The starting design was a 119-residue nanobody, modelled against a largely helical face of a hydrogenase maturation protease from Betaproteobacteria.

Target sequence: MHVVVIAVGNDARGDDALGPMLLTRVTEAGFTGVKTQLEFQLQVEHALDLAGADLVLFIDAAHGLRHPCELQELEPARATPAFSHALAPEAVLAVLEQLEGHAPPSFQLSVRGERFGLGEALSPLAEEAFDHAWELLATLLSAPGLLAWRRLAGMHRH

Starting nanobody: QVQLQESGGGLVQAGGSLRLSCAASGFIDSIFRMGWYRQAPGKEREFVAAIYITGVTKYADSVKGRFTISRDNAKNTVYLQMNSLKPEDTAVYYCAAKSILSTTGRPYWGQGTQVTVSS

Folding the sequences together gives this model.
């Protein structure tokens, strides 16, 4: 089982550090078969980093979440965005699908943040969300499986 | 809503064993982690052990090698086998469950069961 985990965020911008911080925990835990990658923003070339993966997990911080974190299965985007902008994960998956004829099952773990200003510390809300998200992330990576990930992602749709 | 019911507490001599049970009911499909915490008189609640839906377990250092957490998925029940008990293990033991649907990230708690270890 080959799993690619890509965190997106800037640890200098308050709660945008949630992704980078979670990825550090993943690296320190040393989950078998898990490759980690940290990006400030996604670009077209990152599609190649996903090739050969059995599962893909994107991690980012988001404002306005109802839950401390939310897990969502992703679909490749139907249209490729303009070249001059950072890509959403769905766009990266679409690029990979165009290059290889398929994209691996992919998910996004969004973690609740509140403040994203330059030089800000992690907010108390983000600290609570971090702890919850880490426990869920450790669950996902300790025994990775498509059916288990789909079950958990489906809970957020109810 | 998730409800937790603990059982199996009691009085035991040092060196003895007890097995605690925690049965979960309600909307249990959302639970990804169950565990045990304990609170001794005059002290803060502390983590004891947890089991994730994947079967991965975690333990506090103070109980490693003596306590074993396990889960019966068919009964939605988590067990804490406590061996080589010491007077320092005396506390109210609380079952906790974490749900992916929680809006606060905080666990659901049981009412607690008293464990008393006499010397």
């Amino acid at each position: 089982m080959h799993v690619v985990v890509i965190a997106v965020g800037n640890d200098a911008r308050g709660d945008d550090a949630l992704g980078p911080m979670l990825l550090t925990r993943v690296t320190e835990a040393g989950f078998t078969g898990v490759k980690t990658q940290l990006e400030f923003q996604l670009q077209v070339e990152h599609a190649l980093d996903l090739a050969g993966a059995d599962l893909v997990l994107f991690i980012d911080a988001a404002h306005g979440l109802r839950h401390p974190c939310e897990l969502q299965e992703l679909e490749p985007a139907r249209a490729t965005p303009a070249f001059s902008h950072a890509l959403a994960p769905e766009a990266v998956l679409a690029v990979l699908e165009q290059l290889e004829g398929h994209a691996p099952p992919s998910f996004q773990l969004s973690v609740r943040g509140e403040r994203f200003g330059l030089g800000e510390a992690l907010s108390p809300l983000a600290e609570e969300a971090f702890d919850h998200a880490w426990e869920l992330l450790a669950t996902l990576l300790s025994a990775p499986g498509l059916l288990a990930w789909r079950r958990l992602a489906g809970m957020h749709r109810h | 809503q998730v409800q937790l019911q603990e059982s199996g507490g009691g009085l035991v001599q040092a060196g003895g064993s007890l097995r605690l049970s925690c049965a979960a009911s309600g909307f249990i499909d959302s639970i990804f982690r169950m565990g045990w915490y304990r609170q001794a008189p005059g002290k803060e609640r502390e983590f004891v052990a947890a089991i994730y839906i994947t079967g991965v377990t975690k333990y506090a250092d103070s109980v490693k090698g003596r306590f074993t957490i396990s889960r019966d998925n068919a009964k939605n029940t988590v067990y804490l086998q406590m061996n080589s008990l010491k007077p320092e293990d005396t506390a109210v033991y609380y079952c906790a469950a974490k749900s992916i649907l929680s809006t606060t990230g905080r666990p659901y708690w049981g009412q607690g069961t008293q464990v008393t270890v006499s010397s």

Residues are numbered sequentially along each chain, not by an antibody scheme. All structures and effects described here were computed, and none was confirmed by experiment.

In the binder's CDR1, F27 rested on target M155, the backbone of D29 hydrogen-bonded to target R151, F32 packed against target H132, E135 and L136, and R33 formed a salt bridge with target E135. In CDR2, Y52 lay against target E135 and T139, I53 met target L152, and T54 touched target T139 and A143 while hydrogen-bonding to S142.

In CDR3, K98 also paired with target E135, and I100 nestled among target L136, L152, M155 and H156. Backbone hydrogen bonds tied binder residues I100 through T103 to target H156, H67 and R112, and binder R106 formed a salt bridge with target E128. Each variant was made from the best design so far and compared with it.

The binder mutation L101F was predicted to diminish binding. Leucine had packed against target H67, M155 and H156, with a backbone hydrogen bond to H67. The variant could not be placed confidently, so its contacts were unknown, but a rigid ring may have fitted this spot less well than a branched aliphatic chain.

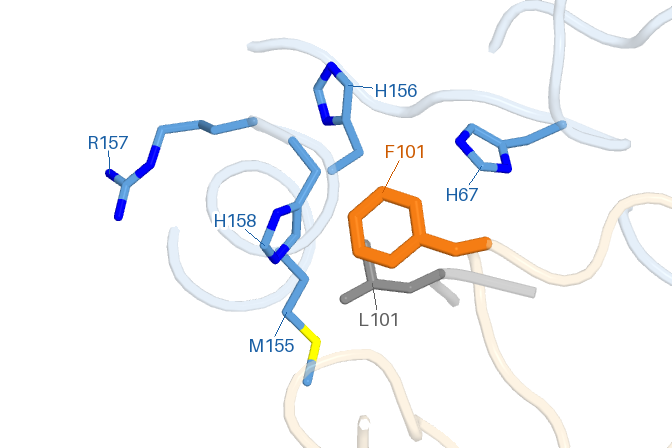
L101F is shown near target H67, M155 and H156, with the old side chain in gray, the new one in orange and target residues in blue. Each close-up shows one of several predicted models, with close polar atoms joined by dashes; a bond that most other predictions lack is treated as absent in the text.

T104D, in CDR3, was predicted to destabilize the complex. Threonine had only grazed target P68, R112 and E128, and no reliable pose emerged with aspartate. One possible cost was putting a negative charge near E128, even with the positive R112 nearby.

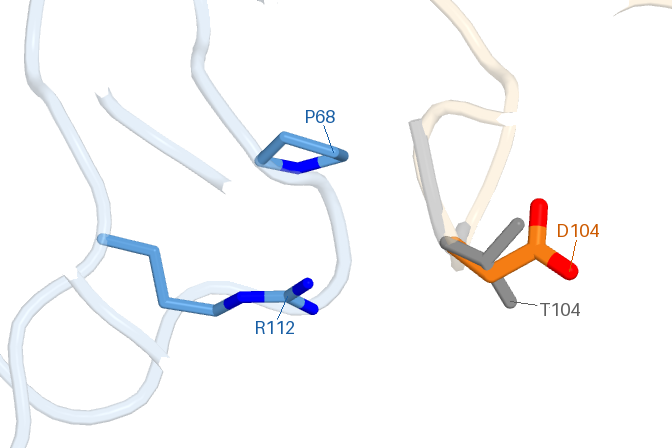
T104D is shown beside target P68 and R112.

Together, M34I and I53F were predicted to boost binding. Binder position 34 made no steady target contact before or after. At position 53, isoleucine had packed only on target L152, whereas phenylalanine also reached T139, A148 and R151, although binder T54 lost its contact with T139. The broad ring plausibly covered more of the nonpolar surface on these helices, but neither mutation was tested alone. Both were carried forward.

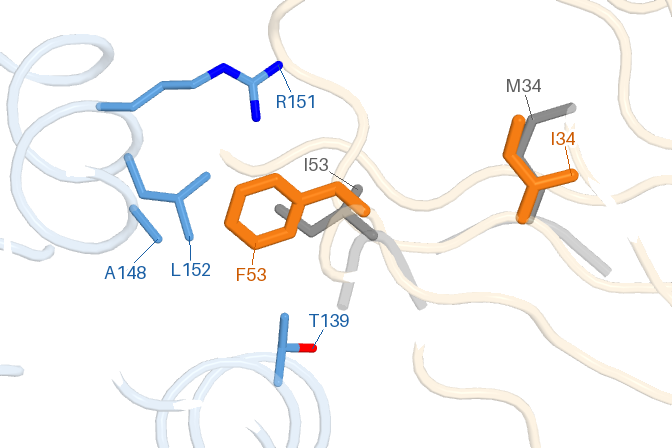
I53F and M34I are shown with target T139, A148, R151 and L152.

With S30I in CDR1, binding was predicted to diminish. Serine had made only glancing contact with target M155. A hydrophobic residue might seem a good neighbour for methionine, but the variant had no dependable pose, and the contacts did not explain the loss.

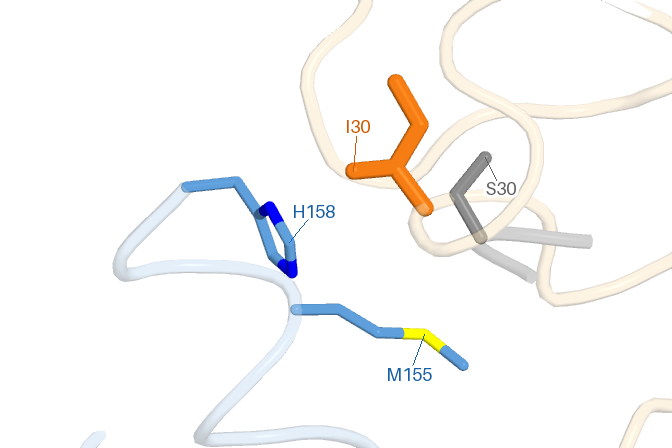
S30I is shown near target M155 and H158.

A variant combining F53L and R106G was predicted to destabilize the complex greatly. It removed both the ring lying across target T139, A148, R151 and L152 and the salt bridge to target E128. Its placement was uncertain. Either loss could have mattered, as could the flexibility that glycine adds to a loop.

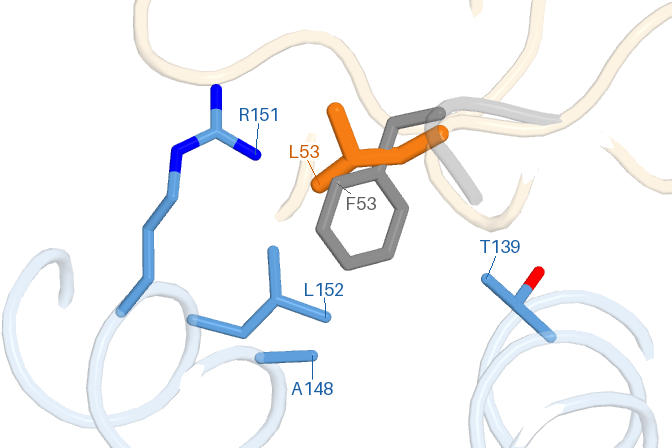
F53L is shown on the earlier design's pose, with target T139, A148, R151 and L152.

The CDR3 pair S99N and T104Q was predicted to diminish binding sharply. Binder S99 had just brushed target H132, as T104 had brushed target P68, R112 and E128. Both replacements were larger and may have crowded the loop, but without a trustworthy pose the cause remained open.

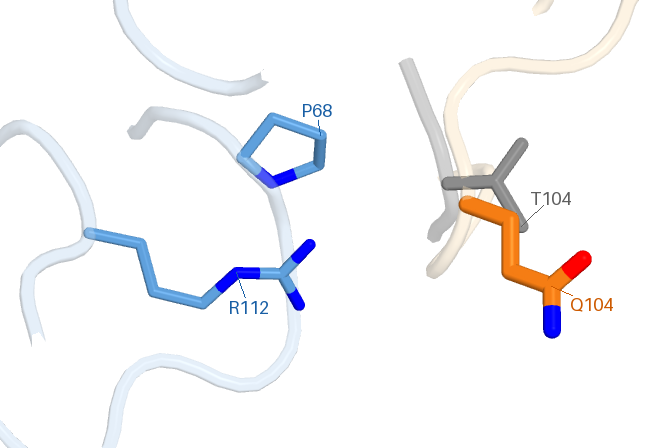
T104Q is shown next to target P68 and R112.

In CDR2, T54Y was predicted to destabilize the complex severely. Threonine had sat against target A143, in a loop just beyond a helix. The variant could not be positioned with confidence, and the much larger tyrosine may have lacked room there.

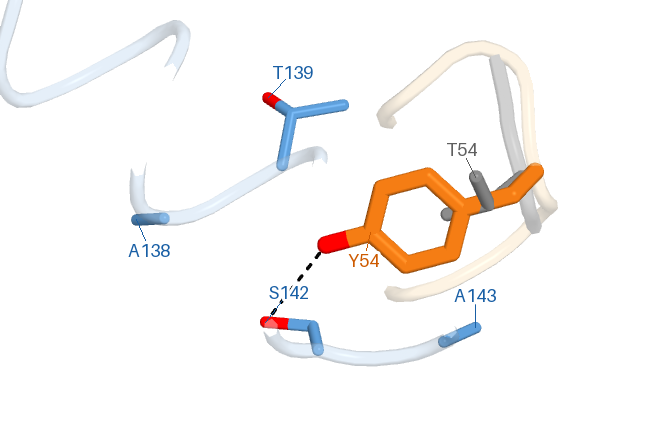
T54Y is shown with target A138, T139, S142 and A143.

Y52L was predicted to boost binding substantially. Tyrosine had packed on target T139 in the best design so far, and leucine did the same, while binder R33 lost its salt bridge with target E135. These contacts did not account for the gain, though leucine may have sat more comfortably against the helix. Y52L was kept alongside M34I and I53F.

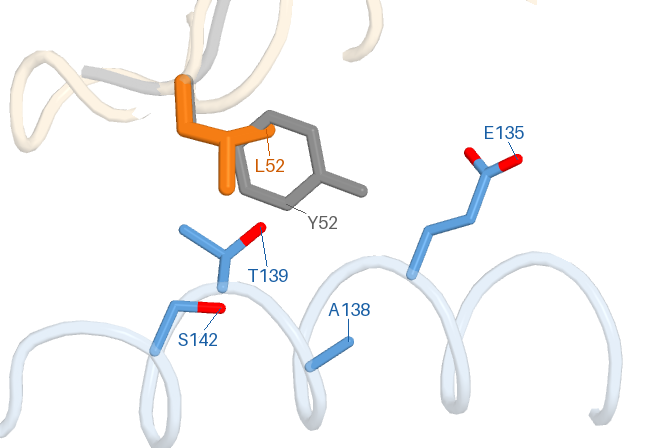
Y52L is shown with target E135, A138, T139 and S142.

When F53V was paired with S102R, binding was predicted to diminish steeply. Binder F53 had been covering target T139, A148 and L152, and binder S102 had made a backbone hydrogen bond to target H67. No convincing pose was found. Valine was probably too short to span the ring's patch, and arginine may have been unwelcome near target R66 and R112, but the effects could not be separated.

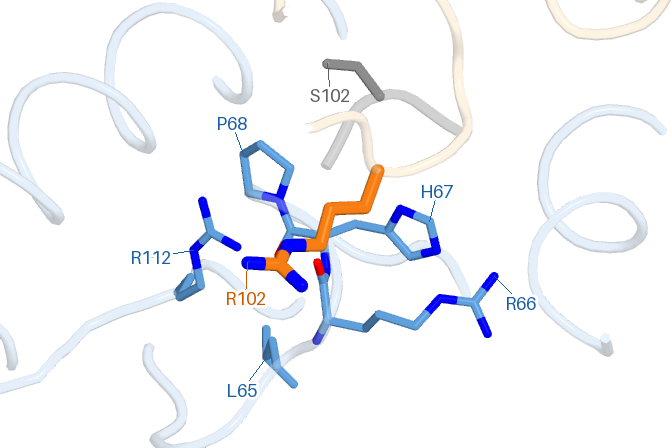
S102R is shown on the earlier design's pose, near target R66, H67, P68 and R112.

F53P was predicted to destabilize the complex markedly. The ring that had rested on target T139, A148 and L152 was gone, and the new arrangement was unresolved. Proline offers far less reach and also restricts the backbone, so it may have disturbed the shape of CDR2 as well as its packing.

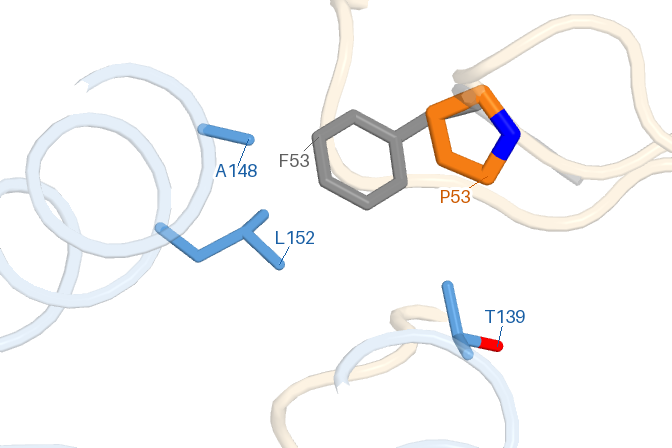
F53P is overlaid on the earlier design's pose, with target T139, A148 and L152.

The double mutation L52D and F53R was predicted to diminish binding greatly. Both original residues had leaned on target T139, with F53 extending to target A148 and L152. The variant gave no reliable contacts to inspect. Burying charges against this mostly nonpolar surface would be expected to cost hydration with little in return.

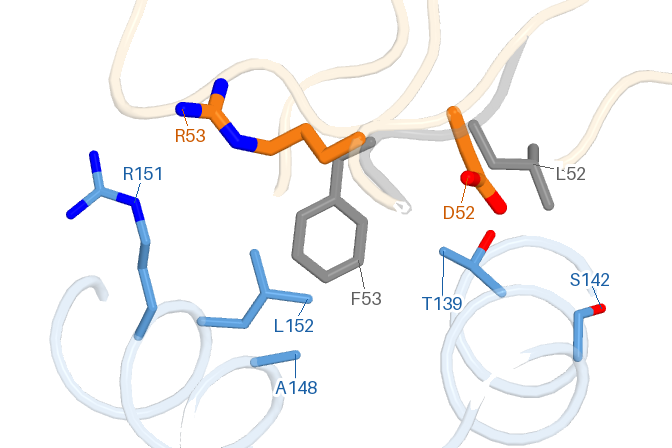
L52D and F53R are shown on the earlier design's pose, with target T139, S142, A148, R151 and L152.

G105T, in CDR3, was predicted to destabilize the complex. Glycine had made a backbone hydrogen bond to target H132, which threonine replaced with packing on target P68, E128 and H132. Binder T54 regained its hydrogen bond to target S142, but binder F32 and F53 both lost contact with target T139, and binder R106 lost its salt bridge to E128. The added side chain apparently won local contacts at the expense of the wider fit.

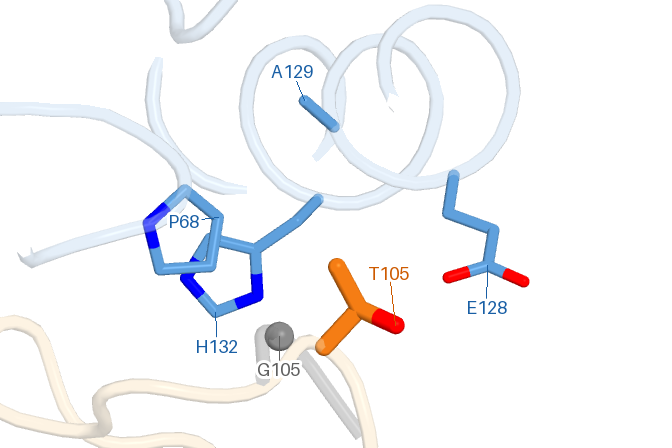
G105T is shown among target P68, E128, A129 and H132.

Combining F53W with L101R was predicted to diminish binding by a wide margin. Tryptophan kept target A148 and L152 and reached R151, but gave up T139. Arginine preserved the backbone hydrogen bond to target H67, yet traded packing on H67 and M155 for packing on target H158 and a hydrogen bond to its backbone. Contacts at the target's chain end may have been a poor exchange, although either mutation could have driven the loss.

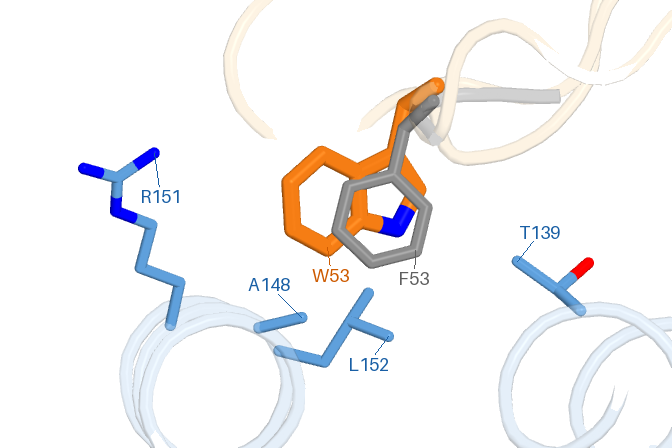
F53W is shown with target T139, A148, R151 and L152.

With G105Q, the complex was predicted to be strongly destabilized. Glycine had come close enough to target H132 for a backbone hydrogen bond, whereas the glutamine variant had no well-defined pose. Taken with G105T, this suggested that the position had little room for a side chain or needed glycine's backbone freedom.

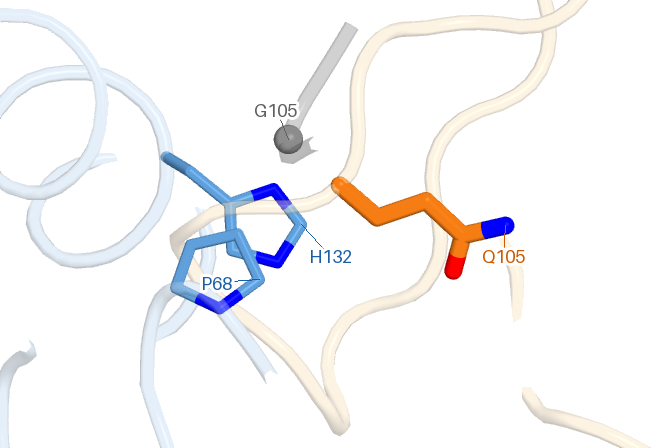
G105Q is overlaid on the earlier design's pose, beside target P68 and H132.

K98R was predicted to stabilize the complex greatly. Arginine still packed on target E135 but lacked the salt bridge that lysine had made, and binder R33 resumed its own bridge to E135. Target R151 regained a backbone hydrogen bond from binder D29 and packing from binder F53, while the bond between binder G105 and target H132 disappeared. Since the charge was unchanged, the benefit seemed to come from arginine's shape letting neighbouring loops settle differently. K98R was carried forward.

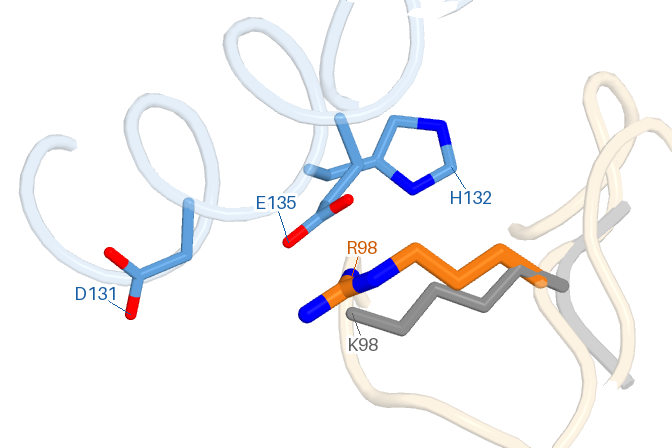
K98R is shown near target D131, H132 and E135.

The CDR1 mutation F32L was predicted to diminish binding severely. Phenylalanine had lain in the middle of the interface, against target H132, E135, L136, T139 and L152. With leucine, the nanobody could not be placed reliably, suggesting that hydrophobicity alone was no substitute for the ring's size and flat shape.

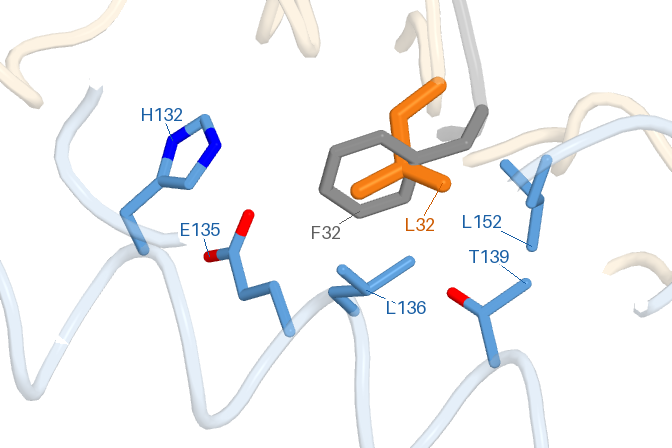
F32L is shown among target H132, E135, L136, T139 and L152.

L52F was predicted to leave binding essentially unchanged. Phenylalanine kept the contact with target T139 and added S142, while binder R98 gained packing and a hydrogen bond with target H132 and a salt bridge with E135. The extra contacts brought no clear benefit, so leucine stayed. Because a ring was tolerated here, tyrosine's earlier disadvantage may have come from its hydroxyl group.

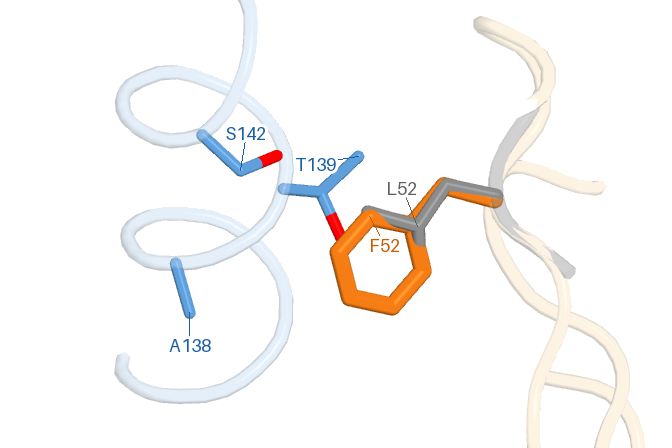
L52F is shown beside target A138, T139 and S142.

The best design overall carried M34I, Y52L, I53F and K98R. It had a confidently modelled interface and was predicted to bind far better than the starting nanobody.

Final nanobody: QVQLQESGGGLVQAGGSLRLSCAASGFIDSIFRIGWYRQAPGKEREFVAAILFTGVTKYADSVKGRFTISRDNAKNTVYLQMNSLKPEDTAVYYCAARSILSTTGRPYWGQGTQVTVSS

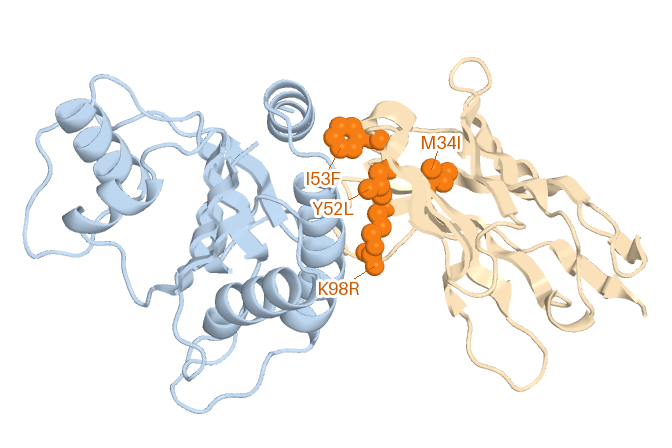
The whole final complex is shown with the target in pale blue, the binder in pale orange and the side chains from M34I, Y52L, I53F and K98R as orange spheres.

On this target, the predictions favored well-fitted hydrophobic cover for the helical surface around L136, T139, A148 and L152. That meant phenylalanine at binder positions 32 and 53, the latter introduced together with I34, and leucine or phenylalanine rather than tyrosine at 52. Binder I100, which was never varied, extended the cover to target M155 and H156.

They also favored positive side chains facing the target's acidic residues: binder R33 and R98 at target E135, and binder R106 at target E128. Of these, only the preference for arginine over lysine at 98 was tested in isolation. CDR3 did best with leucine at 101, glycine at 105 and its backbone hydrogen bonds to target H67, R112 and H156 in place.

The predictions disfavored leucine at binder position 32, proline at 53, aspartate at 104, and the bulkier residues tried at 30, 54, 101 and 105. Every combination that replaced F53, including the one that put charges at 52 and 53, also fared poorly, as did enlarging 99 and 104 together. Overall, the modelled interface favored side chains that preserved the fit of all three loops over those that simply added contacts.